A loop proline, flanked by leucine and threonine, marks the site that this antibody Fv addresses on the cytochrome b561, DM13 and DOMON domain-containing protein At5g54830 of Arabidopsis thaliana. In the starting design, VH covers that loop and a nearby helix, while VL meets a serine-rich loop. All structures and binding outcomes here are computed predictions, and none has been measured.

Target: SSLIGHESEFKMLQHQLRGVFTVVDDCSFRVSRFDMLSGSEVHWWGAMSSDFDNMTNDGFVISDQKLNQTFKNSSFIVRLLGNVTWDKLGVVSVWDLPTASDFGHVLLS

Starting design: VH: QVQLQQSGPRLVRPSQTLSLTCAISGDSVSRLTAAWNWIRQSPSRGLEWLGYTYYRSKWYNDYAVSVKSRITVNPDTSRNQFTLQLNSVTPEDTALYYCARGTKHWAFDYWGQGTLVTVSS VL: QSALTQPASVSGSPGQSITISCTGTSSDVGNHNYVSWYQQHPDKAPKVLLYYVSNQPSGVSSRFSGSKSGNTASLTISGLQAEDQADYHCSSYTSSNTLVFGGGTKLTVL

Structure prediction before any mutation:
């Protein structure tokens, strides 16, 4: 994908989310210097835009790795689910599903 | 003004199914930022959260472990309400049942009036 | 056997301050701020006083305040008044997307 090497910082919205997002290859991204206060059921979430209605109604889980803990200055690789490709994503969000809460996101275009 | 109005029978025989309804005015059961909960209260156990339903692109449920095998919470978008169904009740299910709106902070900001349900033969 | 422990009762005189504790585990209380407090008068539904540890909904008196230290959340009522006599409940999110309540505290205003 032409997004390989894309790097941006998470927009901090809630739960003190910080970090750097880097597209590593067609099926994974890295997060670096990742901080987050714990939420309830937090997912790696994908959507075409950061609009709240689009995120909530048309967004989807992009990795089976859950974010059920506090993170401080953490770095790790996140693997996309097999049916998820970069061309289907305009946004990657750290999303708390039961509360419909965007802790923060990156824009991919 | 959000209001939650409960209805349902007040006496249920053991082994039967307890069914309660919560009608919503001033809000929508499919509101993207809300969750719709059932909570009960008894002298021996105090307040006890039972479960909820909420809409986020599809309908979701989570239930308390103590009742998970017996409980169903269902939305009804056409009537703007949600229901509690608790199967195979025993006298230990005797309680004052509340419906409540849940917030993004896991708090309950609007409550129904309560329905005292007695389970006895 | 409640996952959140509250004192069974507390009492105070008008004008005094009182504090009600709510103690759980790190997963129930310590690691997040999804703690709420409810006031319940006899024969009435509970009413939220505080959410997210210390936030007040519109219309709730500033006499009600909240805090958390370690695994214990606290509700403080300052300037105690006769109408504060009620039951007080804490609640918290637990892991696994479930909620628990404390056993409740009966406040008597003398």
């Amino acid at each position: 994908s032409s997004l390989i090497g894309h790097e941006s910082e998470f927009k901090m919205l809630q739960h003190q989310l910080r970090g750097v997002f880097t597209v590593v290859d067609d099926c994974s991204f890295r997060v670096s210097r990742f901080d987050m206060l714990s939420g309830s059921e937090v997912h790696w979430w994908g959507a075409m835009s950061s609009d709240f209605d689009n995120m909530t109604n048309d967004g989807f889980v992009i990795s089976d790795q859950k974010l059920n803990q506090t993170f401080k200055n953490s770095s790790f690789i996140v693997r996309l689910l097999g049916n998820v490709t970069w061309d289907k994503l305009g946004v990657v969000s750290v999303w708390d599903l039961p509360t419909a809460s965007d802790f923060g996101h990156v824009l991919l275009s | 003004q959000v209001q939650l109005q409960q209805s349902g029978p007040r006496l249920v025989r053991p082994s039967q199914t307890l069914s309660l309804t919560c009608a919503i005015s001033g809000d929508s059961v499919s509101r993207l930022t809300a969750a719709w909960n059932w909570i009960r209260q008894s002298p021996s156990r105090g307040l006890e959260w039972l479960g909820y339903t909420y809409y986020r692109s599809k309908w979701y449920n989570d239930y308390a472990v103590s009742v998970k095998s017996r409980i169903t919470v269902n939305p009804d978008t056409s009537r703007n309400q949600f229901t509690l169904q608790l199967n195979s009740v025993t006298p230990e299910d005797t309680a004052l049942y509340y419906c409540a709106r849940g917030t993004k902070h896991w708090a309950f900001d609007y409550w129904g009036q309560g329905t005292l349900v007695t389970v006895s033969s | 056997q409640s996952a959140l422990t509250q004192p069974a009762s507390v009492s105070g005189s008008p004008g005094q301050s009182i504090t009600i504790s709510c103690t759980g585990t790190s997963s129930d209380v310590g690691n997040h701020n999804y703690v709420s407090w409810y006031q319940q008068h006899p024969d009435k539904a509970p009413k939220v006083l505080l959410y997210y540890v210390s936030n007040q909904p519109s219309g709730v008196s500033s006499r009600f305040s909240g805090s958390k230290s370690g695994n214990t959340a606290s509700l403080t009522i300052s300037g105690l008044q006769a109408e504060d006599q009620a039951d007080y409940h804490c609640s918290s999110y637990t892991s696994s997307n479930t909620l628990v309540f404390g056993g409740g505290t009966k406040l008597t205003v003398l």

Residues are numbered sequentially along each chain. Each variant is compared with the reference, the best design so far.

## VH Thr33Phe

VH Thr33 in CDR-H1 rests against target Phe52. Would phenylalanine suit this spot?

The variant is predicted to bind far more weakly, and its placement on the target becomes uncertain. There is probably too little room for a ring, and threonine stays.

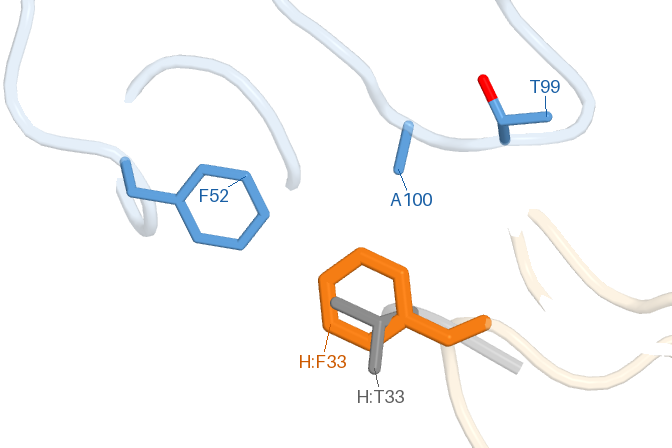
VH Thr33Phe, with the old side chain gray, the new one orange, and target Phe52, Thr99 and Ala100 blue. The close-ups each come from a single predicted structure, whose polar contacts are dashed; the text follows the consensus of the predictions, so the two can differ.

## VL His32Trp

What does tryptophan do in place of VL His32, a CDR-L1 residue that only grazes target Ser38?

It is predicted to be strongly deleterious and is dropped. No reliable complex emerges, perhaps because the double ring is too broad to fit beside the serine loop.

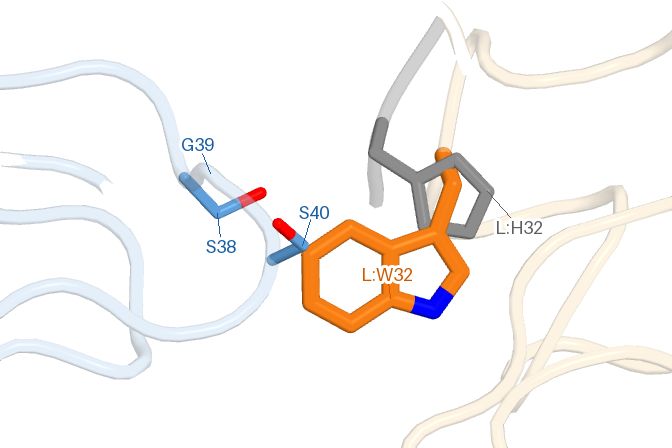
VL His32Trp beside target Ser38, Gly39 and Ser40.

## VL His32Phe

How does phenylalanine compare with the same histidine at the edge of target Ser38?

The substitution is predicted to be neutral, so the reference stands. The ring settles on target Ser38 and Gly39, and VL Asn31 gains a hydrogen bond to target Thr70. Lost VH contacts with target Phe52 and Asn57 may cancel these gains.

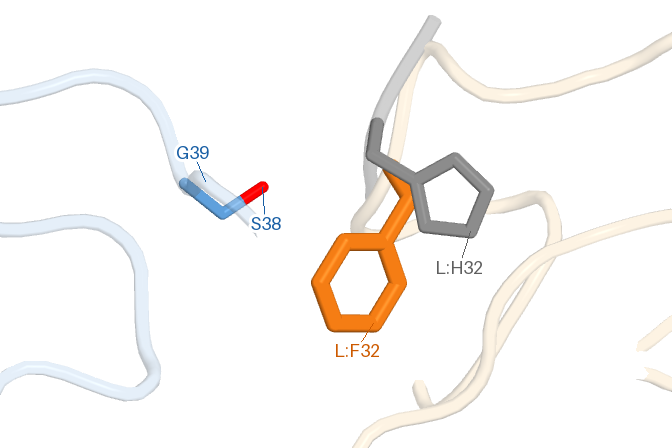
VL His32Phe with target Ser38 and Gly39.

## VL His32Tyr

What if tyrosine replaces VL His32 and its faint contact with target Ser38?

This variant is predicted to bind more tightly and becomes the reference. Tyrosine lies against target His15 and Leu37 and hydrogen-bonds to both the backbone and side chain of Ser38. Since phenylalanine brings no gain, the hydroxyl probably makes the difference.

The Fv also shifts. VH Tyr52 reaches target Ser40 and Pro98, and VL Tyr34 bonds to target Gln14, while VH Leu32 leaves target Phe52 and Thr56.

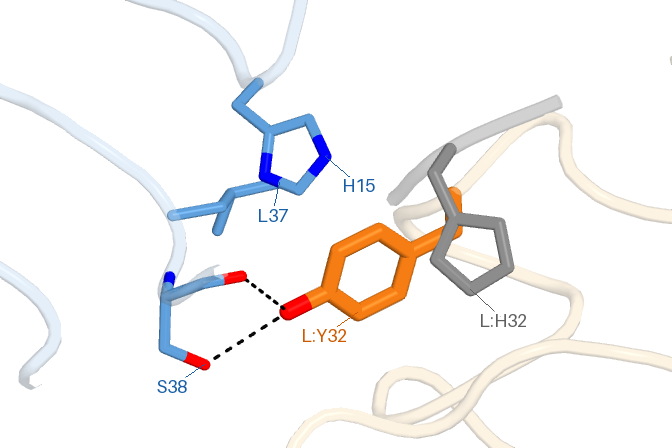
VL His32Tyr with target His15, Leu37 and Ser38, the old binder overlaid on the new pose.

## VL Tyr34Asn

VL Tyr34 in CDR-L1 hydrogen-bonds to target Gln14 and His15 and leans on the latter. How does asparagine fare here?

Predicted binding is far worse, with no dependable pose, so tyrosine remains. Asparagine can form hydrogen bonds too, but it likely lacks the reach and packing surface of the ring.

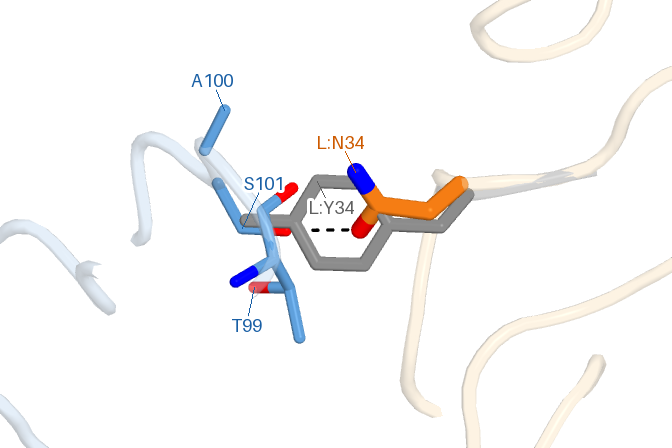
VL Tyr34Asn with target Thr99, Ala100 and Ser101, the old binder overlaid on the new pose.

## VH Ala35Val/VL Asn97His

VH Ala35 in CDR-H1 just brushes target Pro98, and VL Asn97 in CDR-L3 sits against target Ser40. What happens when they become valine and histidine?

The pair is predicted to be beneficial, and both enter the reference. Valine packs against the proline. Histidine covers target Ser38 to Ser40, hydrogen-bonding to Ser38 and the Gly39 backbone. VL Tyr93 adds a bond to target Ser40, while VH Tyr52 loses its hold on Ser40 and Pro98. Better filling, added polar contacts or both could be responsible, as neither substitution is tested alone.

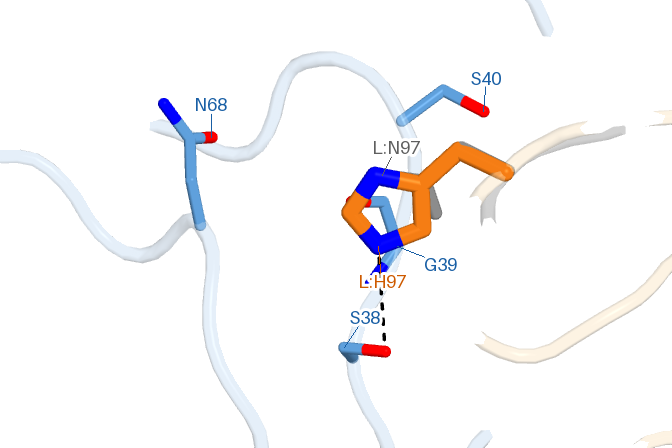
VL Asn97His with target Ser38, Gly39, Ser40 and Asn68.

## VH Leu32Tyr

VH Leu32 in CDR-H1 now scarcely reaches target Asn57 and Ala100. What comes of putting tyrosine there?

The variant is predicted to bind about as well and is not kept. The ring meets target Thr56 and Ala100, and VL His97 picks up target Asn68, but this extra packing seems to count for little.

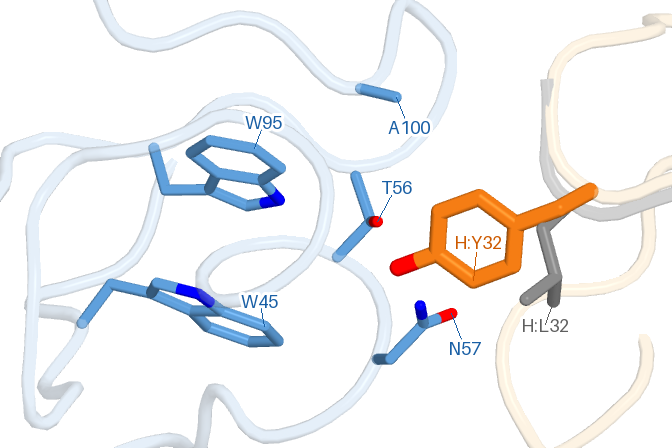
VH Leu32Tyr near target Thr56, Asn57 and Ala100.

## VH Leu32Asn

Does asparagine change anything where leucine skims target Asn57 and Ala100?

It is predicted to bind better, giving a new reference. The asparagine hydrogen-bonds to target Asn57. Amides both donate and accept hydrogen bonds, which plausibly suits this polar neighbor better than a hydrocarbon does.

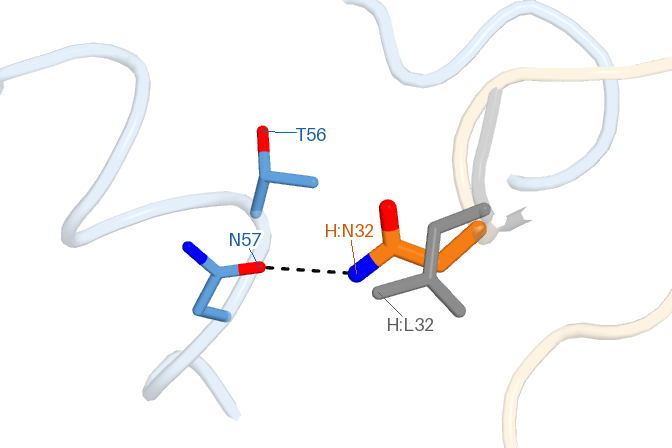
VH Leu32Asn with target Thr56 and Asn57.

## VH Trp106Ser

VH Trp106 in CDR-H3 lies across target Ser40, Pro98 and Thr99. What is the effect of serine?

The substitution is predicted to be severely deleterious, and the Fv cannot be placed with confidence. Serine is presumably too small to span the two target loops, and tryptophan is retained.

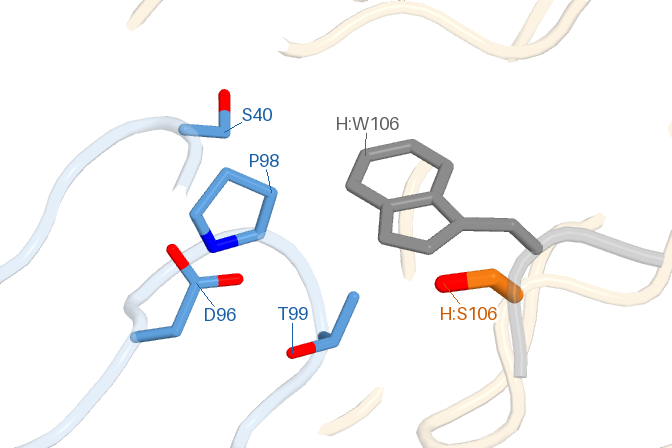
VH Trp106Ser with target Ser40, Asp96, Pro98 and Thr99.

## VH Lys104Trp

How does tryptophan do in place of VH Lys104, which contacts target Thr99 from CDR-H3?

Much weaker binding is predicted, and the variant is set aside. With no trustworthy pose, one can only suspect that the rigid ring fits poorly where a flexible, charged chain sits.

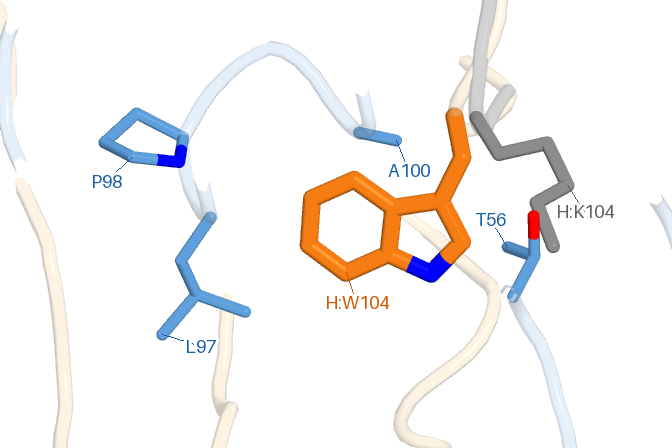
VH Lys104Trp with target Thr56, Leu97, Pro98 and Ala100, the old binder overlaid on the new pose.

## VH Lys104Arg

And if that lysine against target Thr99 becomes arginine?

The variant is predicted to bind slightly more tightly and takes over as the reference. Arginine keeps the Thr99 contact, reaches target Phe52 and hydrogen-bonds to the backbone of target Thr99 and Ala100. Its guanidinium group probably helps by offering more donors with the same charge.

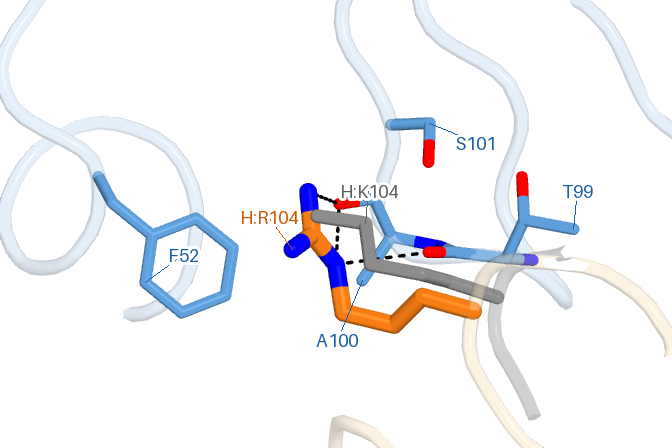
VH Lys104Arg with target Phe52, Thr99, Ala100 and Ser101.

## VL Tyr93Gly

VL Tyr93 in CDR-L3 hydrogen-bonds to the backbone and side chain of target Ser40. What follows from a glycine here?

The Fv is predicted to bind far worse and finds no convincing position, so tyrosine stays. Losing the side chain likely costs both bonds and may loosen the CDR.

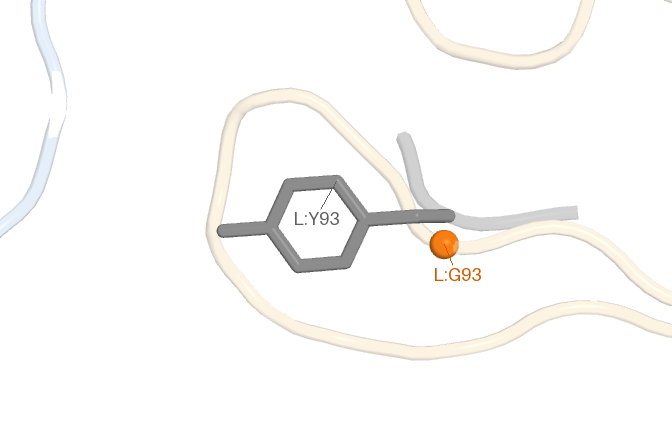
VL Tyr93Gly, the old binder overlaid on the new pose, with no target residue near enough to draw.

## VH Arg104Thr

VH Arg104 touches target Phe52 and Thr99 and bonds to the backbone of Thr99 and Ala100. How does threonine compare?

It is predicted to be highly deleterious, leaving the modelled complex in doubt, and arginine is kept. A short, branched side chain probably cannot cover the distance that lysine and arginine do.

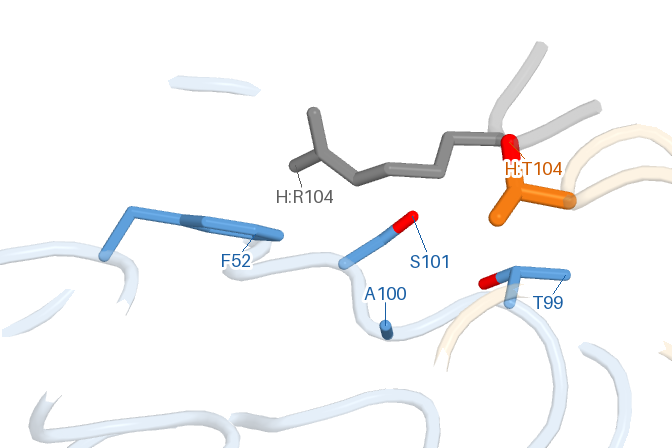
VH Arg104Thr with target Phe52, Thr99, Ala100 and Ser101.

## VH Asn32Tyr

What does tyrosine do when it replaces VH Asn32, the hydrogen-bond partner of target Asn57?

This variant is predicted to bind slightly more weakly, so asparagine remains. The ring again rests on target Thr56 and Ala100, and the VL Ser95 backbone bonds to target Ser38. These gains apparently fall just short of repaying the lost Asn57 bond.

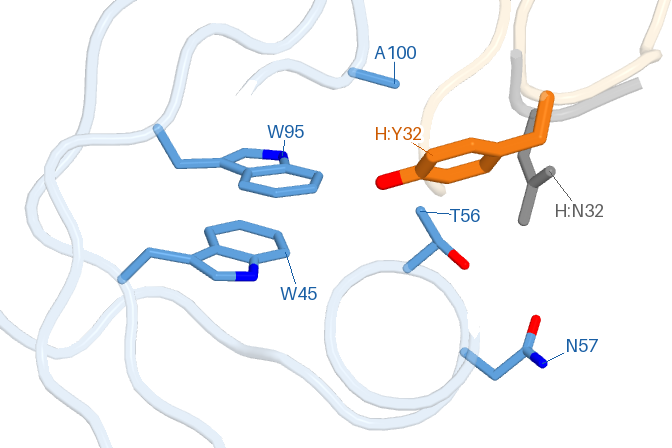
VH Asn32Tyr near target Thr56, Asn57 and Ala100.

## What does this target want?

The best design carries VH Leu32Asn/Ala35Val/Lys104Arg and VL His32Tyr/Asn97His. It is predicted to bind far better than the start, with a confidently modelled interface.

Final design: VH: QVQLQQSGPRLVRPSQTLSLTCAISGDSVSRNTAVWNWIRQSPSRGLEWLGYTYYRSKWYNDYAVSVKSRITVNPDTSRNQFTLQLNSVTPEDTALYYCARGTRHWAFDYWGQGTLVTVSS VL: QSALTQPASVSGSPGQSITISCTGTSSDVGNYNYVSWYQQHPDKAPKVLLYYVSNQPSGVSSRFSGSKSGNTASLTISGLQAEDQADYHCSSYTSSHTLVFGGGTKLTVL

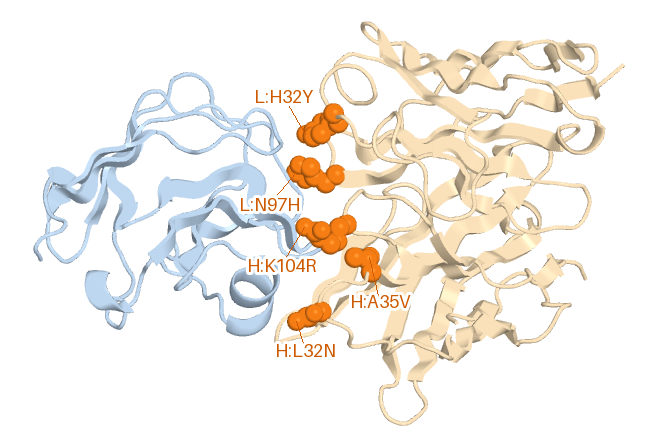
The final complex, with the target pale blue, the binder pale orange and the side chains that differ from the start as orange spheres.

Around target Leu97 to Ala100, the predictions favor aromatic packing from VH Tyr54, Tyr60 and Trp106, with VH Arg56 and Arg104 donating hydrogen bonds to the backbone. At the helix, they favor compact VH Thr33 against target Phe52 and an amide at VH 32 facing target Asn57.

Along target Ser38 to Ser40, and at Gln14 and His15, they favor rings that also hydrogen-bond: VL Tyr32, Tyr34 and Tyr93. VL His97 and VH Val35 are supported only as a pair.

The predictions argue against phenylalanine at VH 33, tryptophan at VL 32 or VH 104, and short replacements at VH 104, VH 106, VL 34 or VL 93.